# Fitting a minibinder to a SinR family protein

The starting design was a helical minibinder of 79 residues, set against a SinR family protein from a termite gut metagenome.

Target sequence: MLYQIIYELKNSQKDYFAFFQALKTLGETNQFMNNAWFIFSSSSEKDIYDSLKKHLDDGDHIFVSLIEKRNNLQGWLASSSVEWLNKHR

Starting binder: GKTLKELYEKASPQQQKIMDKMLDHMKAAIKEQGVDKNDEEKMMKVVKDVADIFPAQYGNLLKLSPEILQEIRRYLAGQ

Predicted starting complex, target first:
């Protein structure tokens, strides 16, 4: 299943290492914007959310959405991210 | 060419804090995984795995050449 992950990390003093480590281990990943990732994983959106949320502070934000094969997408991304997306749809 | 000490000394205070955090995580990973410091291949894997996390958060604020990653491995092996 293909997911889009978007987040805001608000605490400039916090070490978010564990959050980014979790992102990179959830599946095959591509960071397509500073605060946005594609993740290809067999896990549910809830499991992905739970795995990531536990590394965040109350003021941080995160949003996980499923990208289904039938969804129409439009964007302007780096060619490597477009290629990655096309290989995993 | 540049050494790890030279890179650190010329870095901004923000970059130095990022480097300190990165080195601390590398030390913790070496200890937690029980990596033999004389095993250069396993040491380099831990160094690269941890270093690969930091561009996701900091972008190009900290660029580490293959040569600098080897200097980091040697430094950590002497700890």
């Amino acid at each position: 299943m293909l997911y889009q992950i978007i987040y805001e990390l608000k605490n400039s003093q916090k070490d978010y290492f564990a959050f980014f480590q979790a992102l990179k281990t959830l599946g095959e990943t591509n960071q397509f914007m500073n605060n946005a990732w594609f993740i290809f994983s067999s896990s549910s959106e809830k499991d992905i959310y739970d795995s990531l949320k536990k590394h965040l502070d109350d003021g941080d934000h995160i949003f996980v959405s499923l990208i289904e094969k039938r969804n129409n997408l439009q964007g302007w991304l780096a060619s490597s991210s477009v290629e990655w997306l096309n290989k995993h749809r | 060419g540049k050494t790890l000490k030279e890179l650190y000394e010329k870095a901004s205070p923000q970059q130095q804090k990022i480097m300190d955090k990165m080195l601390d995580h590398m030390k913790a990973a070496i200890k937690e995984q029980g990596v033999d410091k004389n095993d250069e291949e396993k040491m380099m894997k831990v160094v690269k795995d941890v270093a690969d996390i930091f561009p996701a958060q900091y972008g190009n604020l900290l660029k580490l050449s293959p040569e600098i990653l080897q200097e980091i491995r040697r430094y950590l092996a002497g700890q």

The binder sat over two aromatic residues on a target helix, Phe17 and Phe20. Its His25, Val50, Ile53 and Phe54 gathered around target Phe17, with Ile53 also reaching Phe20, Gln21 and Lys24, and His25 hydrogen bonding to Asp15. Binder Ala56 and Gln57 lay against Phe20, and Ala56 also touched Trp37 and made a backbone hydrogen bond to Gln31.

All structures and binding changes here are computed predictions, not observations. Each candidate carried mutations in the binder and was compared with the reference, the best design up to that point.

## Around target Phe17 and Asp15

Binding by the H25V+I53L variant was predicted to trail far behind that of the starting design. No reliable pose emerged. Valine cannot make the hydrogen bond that His25 offered target Asp15, and leucine branches differently from Ile53, so either mutation could have spoiled the fit.

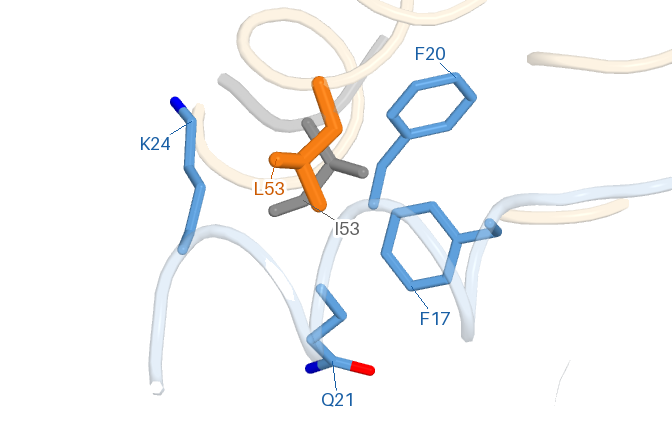
I53L near target Phe17, Phe20, Gln21 and Lys24, with the old side chain gray, the new one orange and target residues blue. The close-ups each come from a single predicted structure, whose polar contacts are dashed; a bond that most other predictions lack is treated as absent in the text.

K21I+Y58F, compared with the reference, was predicted to enhance affinity greatly. Neither old residue had a steady target contact. The new Ile21 only grazed target Asp15 and Phe58 made no lasting contact, so the interface does not explain the gain. Both mutations were carried forward.

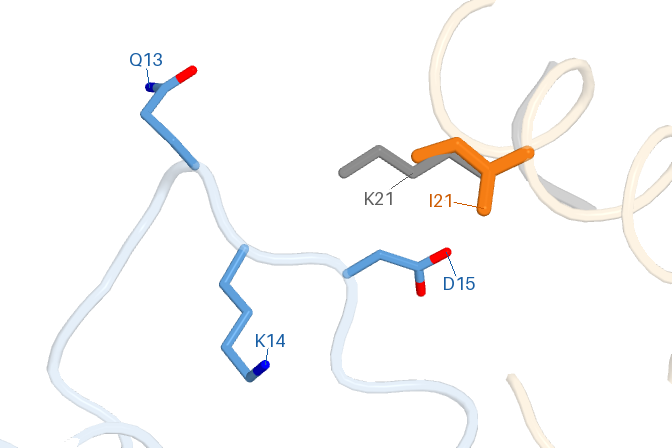
K21I beside target Gln13, Lys14 and Asp15.

Introducing H25W+A56N was expected to lower binding sharply. The model found no convincing placement. Tryptophan is much bulkier than the histidine that lay between target Asp15 and Phe17, while asparagine put a polar group where Ala56 had met Phe20 and Trp37. Crowding at either site is plausible.

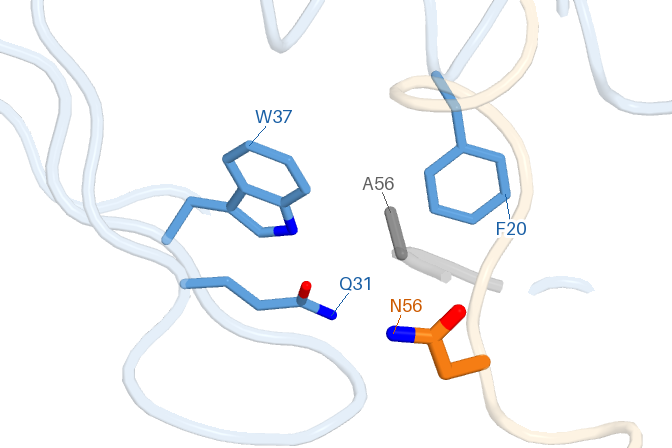
A56N laid onto the earlier pose, with target Phe20, Gln31 and Trp37.

The H25V+I53Y candidate was modelled as binding far worse. Its position on the target was uncertain. It again gave up the histidine's bond to target Asp15, this time while placing a large ring where Ile53 had nestled against Phe17 and Phe20.

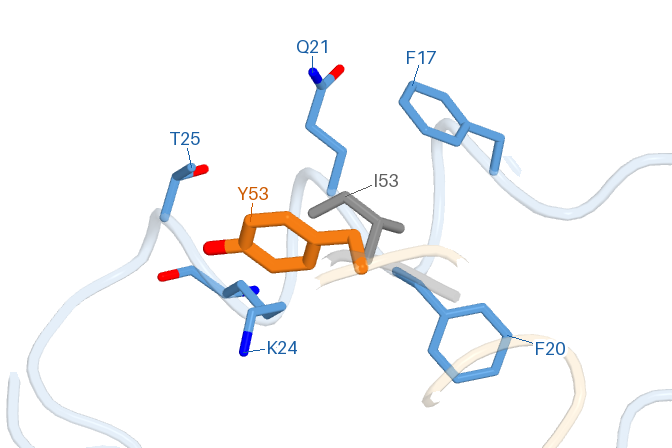
I53Y laid onto the earlier pose, with target Phe17, Phe20, Gln21 and Lys24.

Predicted binding by I53M+F54L fell far short of the reference. Met53 kept target Phe17, Gln21 and Lys24 but missed Phe20, and Leu54 only brushed Phe17 and Lys24, where Phe54 had packed against Phe17. As the binder shifted, its Pro55 met Phe20, but Ala56 and Gln57 left that ring and Ala56 left Trp37. Shape appeared to matter here, beyond simply being hydrophobic.

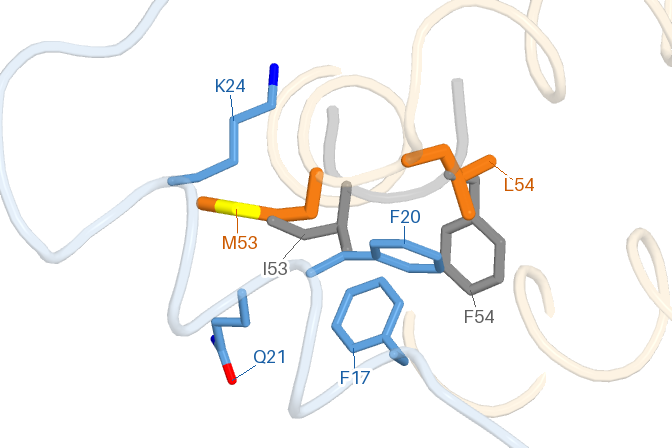
I53M+F54L with target Phe17, Phe20, Gln21 and Lys24.

## Helix 2 and the end of helix 3

I21Y+L69K was predicted to reduce affinity relative to the reference. Where Ile21 had grazed target Asp15, tyrosine lay against Lys14 and Asp15 and hydrogen bonded to the Gln13 backbone. Position 69 stayed clear of the target. The pose moved, however, separating binder Val50 from target Phe17 and Ile53 from target Lys24. Those losses, or a lysine unsettling the binder's helix 5, may have outweighed the new contacts.

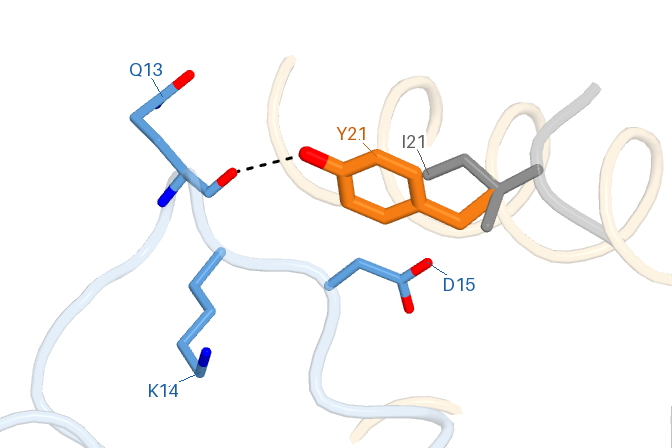
I21Y beside target Gln13, Lys14 and Asp15.

Introducing D52N+I53N was expected to weaken binding greatly. No dependable pose was found. The pair removed a negative charge lying close to target Lys24 and swapped the hydrocarbon of Ile53 for an amide, probably a poor partner for Phe17 and Phe20.

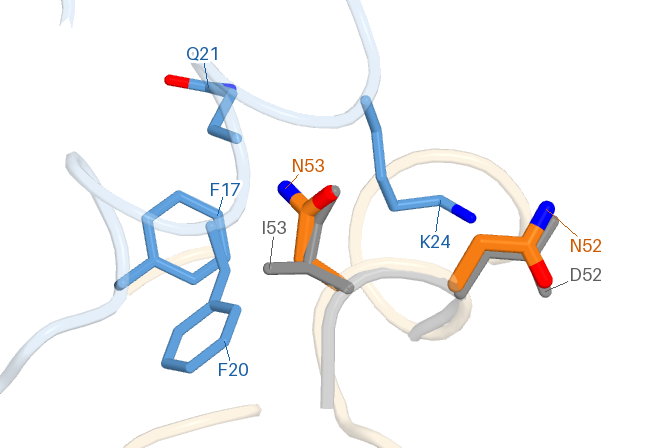
D52N+I53N laid onto the earlier pose, with target Phe17, Phe20, Gln21 and Lys24.

The A11G+Q14K candidate bound better in the prediction. These binder positions, in a loop and in helix 2, had no steady target contact before or after, leaving the improvement unexplained. This candidate became the reference.

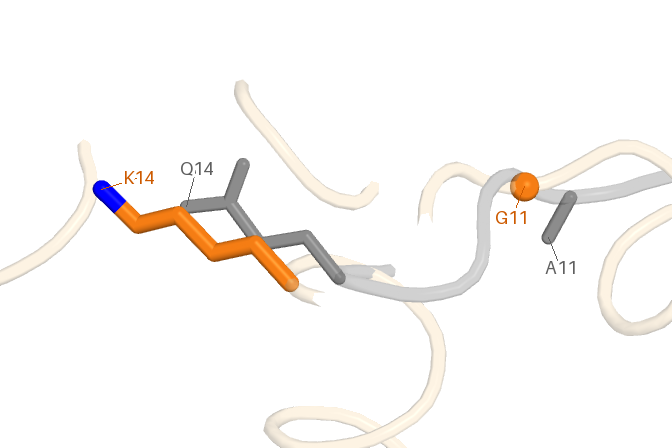
A11G+Q14K, with no target residue close enough to be drawn.

## From helix 4 across the aromatic patch

Computed binding by A56P+Q57E lagged far behind the reference. Ala56 had rested on target Phe20 and Trp37 and hydrogen bonded to Gln31, whereas proline barely reached Gln31. Position 57 moved from Phe20 to Asn34. Proline has no backbone NH and restricts the chain's shape, which may have disrupted this corner.

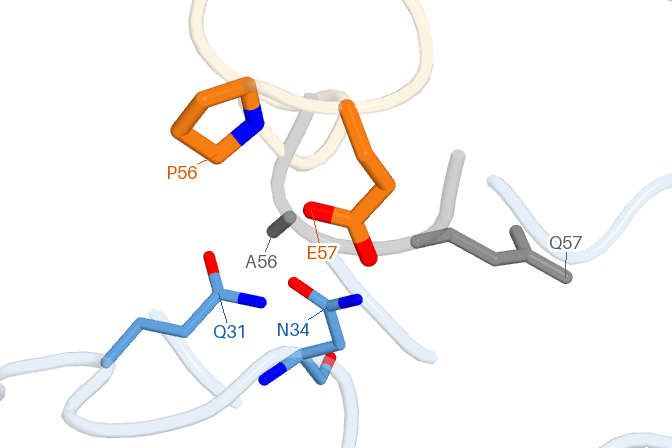
A56P+Q57E near target Gln31 and Asn34, with the old binder laid onto the new pose.

D52G+Q57R was predicted to cut affinity steeply. The contacts changed too little to say why: Gly52 skimmed target Lys24 as Asp52 had, and Arg57 lay on Phe20 as Gln57 had. Glycine might have loosened helix 3, and the pair made the binder more positive near that target lysine.

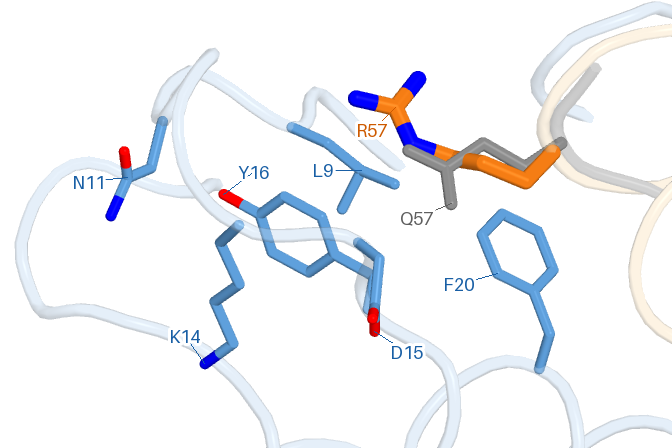
Q57R with target Lys14, Asp15, Tyr16 and Phe20.

Introducing K17R+F54R was expected to lower binding drastically. The complex could not be modelled with confidence. Binder Lys17 had hydrogen bonded to target Gln13, something arginine can also do in principle. Replacing Phe54 with a charged side chain against target Phe17 seems the likelier problem, though it was not tested alone.

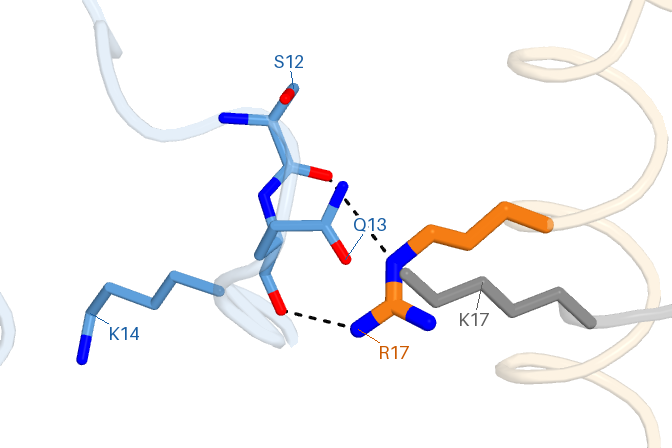
K17R near target Ser12, Gln13 and Lys14.

The F54Y+A56P candidate was modelled as a far weaker binder. Tyr54 kept the contact with target Phe17, added Phe20, and hydrogen bonded to both the side chain and backbone of Asp15. But the pose shifted, binder His25 lost its own bond to Asp15, and Gln57 left Phe20. Pro56 again retained only a faint touch on Gln31, so the tyrosine's separate effect is unknown.

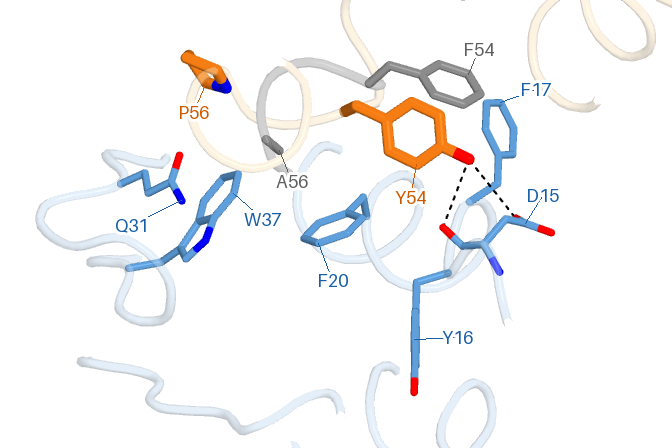
F54Y+A56P with target Asp15, Phe17, Phe20, Gln31 and Trp37.

Predicted binding by I53L+F54L was far below that of the reference. Both leucines met target Phe17, but Leu53 lost the reach to Phe20 that isoleucine had. The binder moved much as it had with I53M+F54L: Ala56 and Gln57 came off Phe20, and Ala56 off Trp37. Pro55 meeting Phe20 and a new bond from Gln57 to target Gln31 apparently did not compensate.

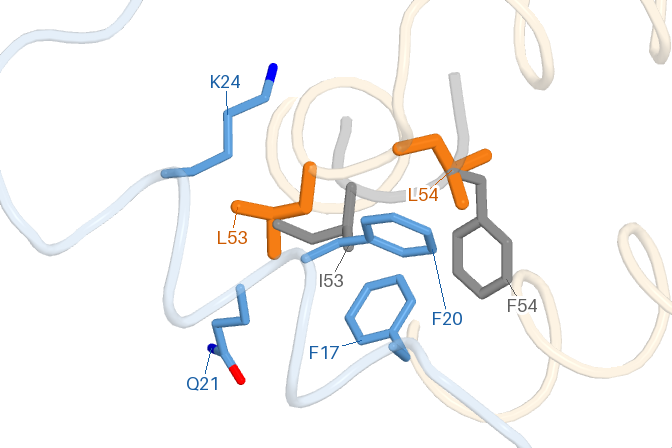
I53L+F54L with target Phe17, Phe20, Gln21 and Lys24.

## The rim and the binder's loops

D24K+V50T, compared with the reference, was predicted to enhance affinity. Binder Asp24 had made no steady contact, but lysine there formed a salt bridge with target Asp15, a plausible source of the gain. Thr50 touched Phe17 more lightly than valine had. In the shifted pose, Ala56 left target Phe20 and Trp37 while Pro55 lay against both, and Phe58 met Phe20. Binder Ile53 left target Lys24, which now hydrogen bonded to the Asp52 backbone. Both mutations were kept.

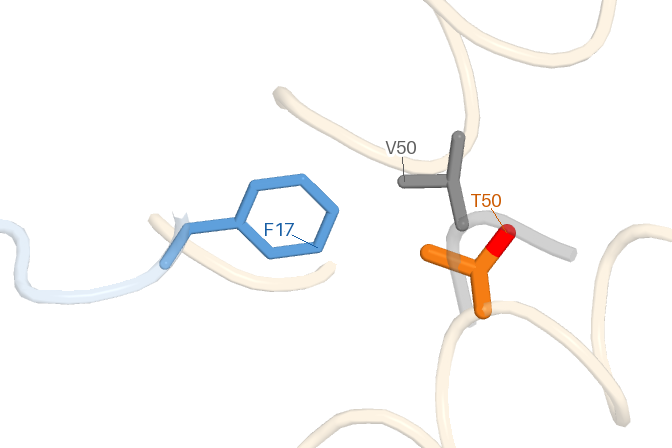
V50T beside target Phe17.

Introducing N38K+G78S was expected to reduce binding severely. No trustworthy pose was obtained. Neither Asn38, in a binder loop, nor Gly78, near the chain's end, had steadily touched the target, so lost contacts offer no explanation.

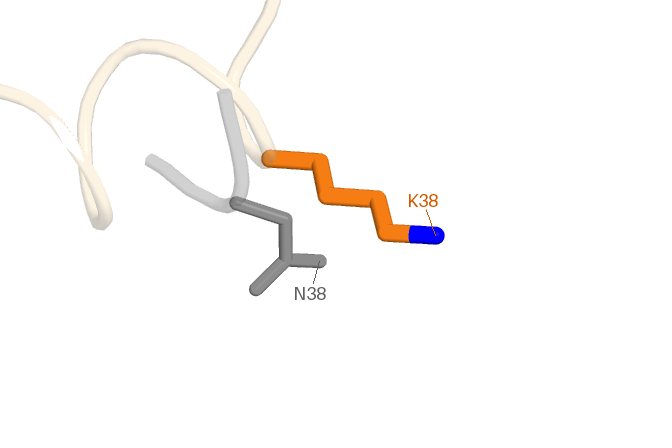
N38K laid onto the earlier pose, with no target residue close enough to be drawn.

The K63G+G78S candidate bound about as well as the reference in the model, and was not adopted. Both positions remained away from the target. Serine at 78 being tolerated here casts suspicion on N38K in the previous candidate, perhaps through an effect on the binder's fold.

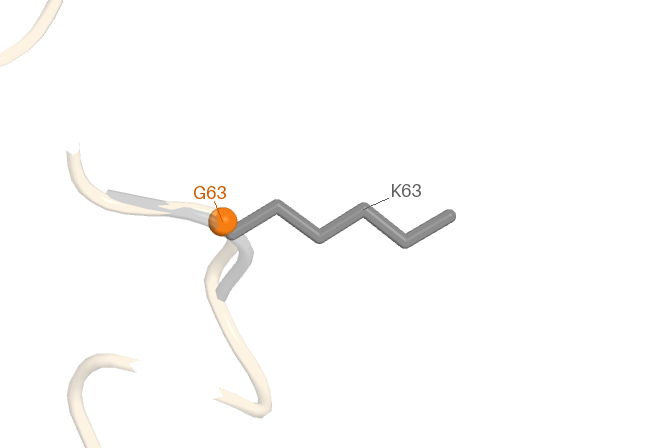
K63G, with no target residue close enough to be drawn.

Predicted binding by S12T+T50V resembled that of the reference, which stayed in place. Position 12 made no steady contact, and the restored valine grazed target Phe17 just as threonine had. This suggests that D24K, more than V50T, drove the earlier gain.

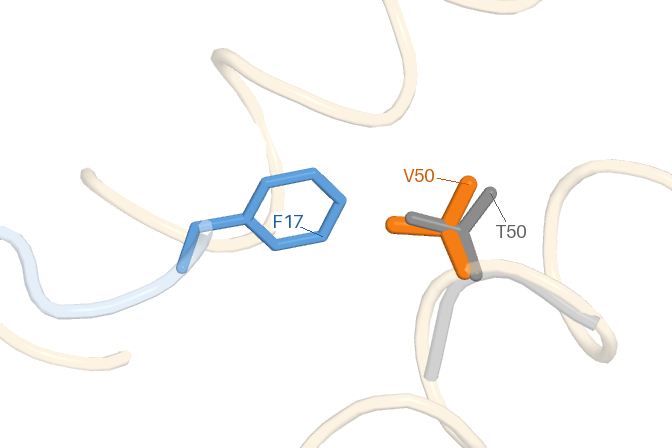
T50V beside target Phe17.

P55E+F58Y was predicted to reduce affinity. Pro55 had packed against target Phe20 and Trp37, and Phe58 against Phe20, but neither replacement held a contact. The binder shifted, returning Ala56 to Trp37 and Gln57 to Phe20 while breaking the salt bridge from its Lys24 to target Asp15. The more polar pair probably suited this aromatic surface less well.

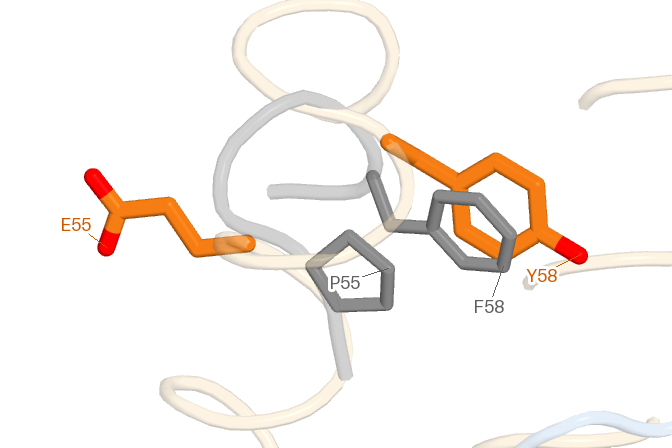
P55E+F58Y with the old binder laid onto the new pose and no target residue close enough to be drawn.

## What this target wants

The best design overall combined K21I+Y58F, A11G+Q14K and D24K+V50T. It was predicted to bind far better than the start, with a confidently modelled interface.

Final binder: GKTLKELYEKGSPKQQKIMDIMLKHMKAAIKEQGVDKNDEEKMMKVVKDTADIFPAQFGNLLKLSPEILQEIRRYLAGQ

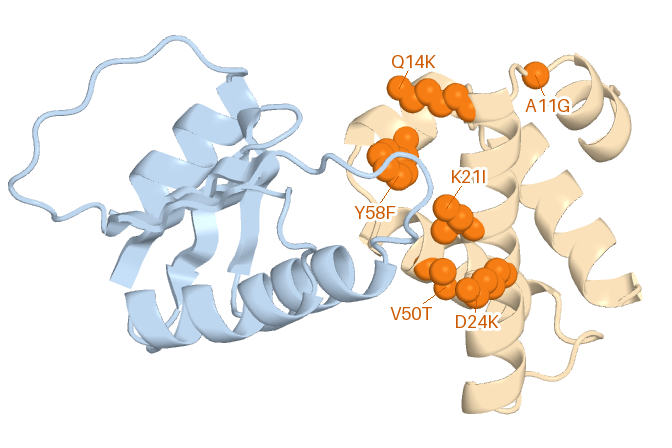
The final complex, with the target pale blue, the binder pale orange and side chains that differ from the start as orange spheres.

The predictions favor a closely fitted hydrophobic cover for target Phe17, Phe20 and Trp37. On the binder, that meant branched Ile53 spanning both phenylalanines, aromatic Phe54 on Phe17, compact Pro55 on Phe20 and Trp37, and Phe58 on Phe20. Position 50 accepted valine or threonine.

Around that center, they favor matched polar partners. Target Asp15 took a hydrogen bond from binder His25 and a salt bridge from binder Lys24, with Ile21 alongside and Lys17 resting on target Gln13. Binder Ala56 and Gln57 hydrogen bonded to target Gln31, Gln57 also reached the Asn34 backbone, and the Asp52 backbone engaged target Lys24.

They disfavor replacing binder His25, Ile53 or Phe54, even with similar hydrophobic residues at the latter two, as well as proline at 56 and charges at 54 or 55. Lysine at 38 also deserves caution, despite lying away from the target. Because every mutation came in a pair, these preferences for individual positions remain inferences.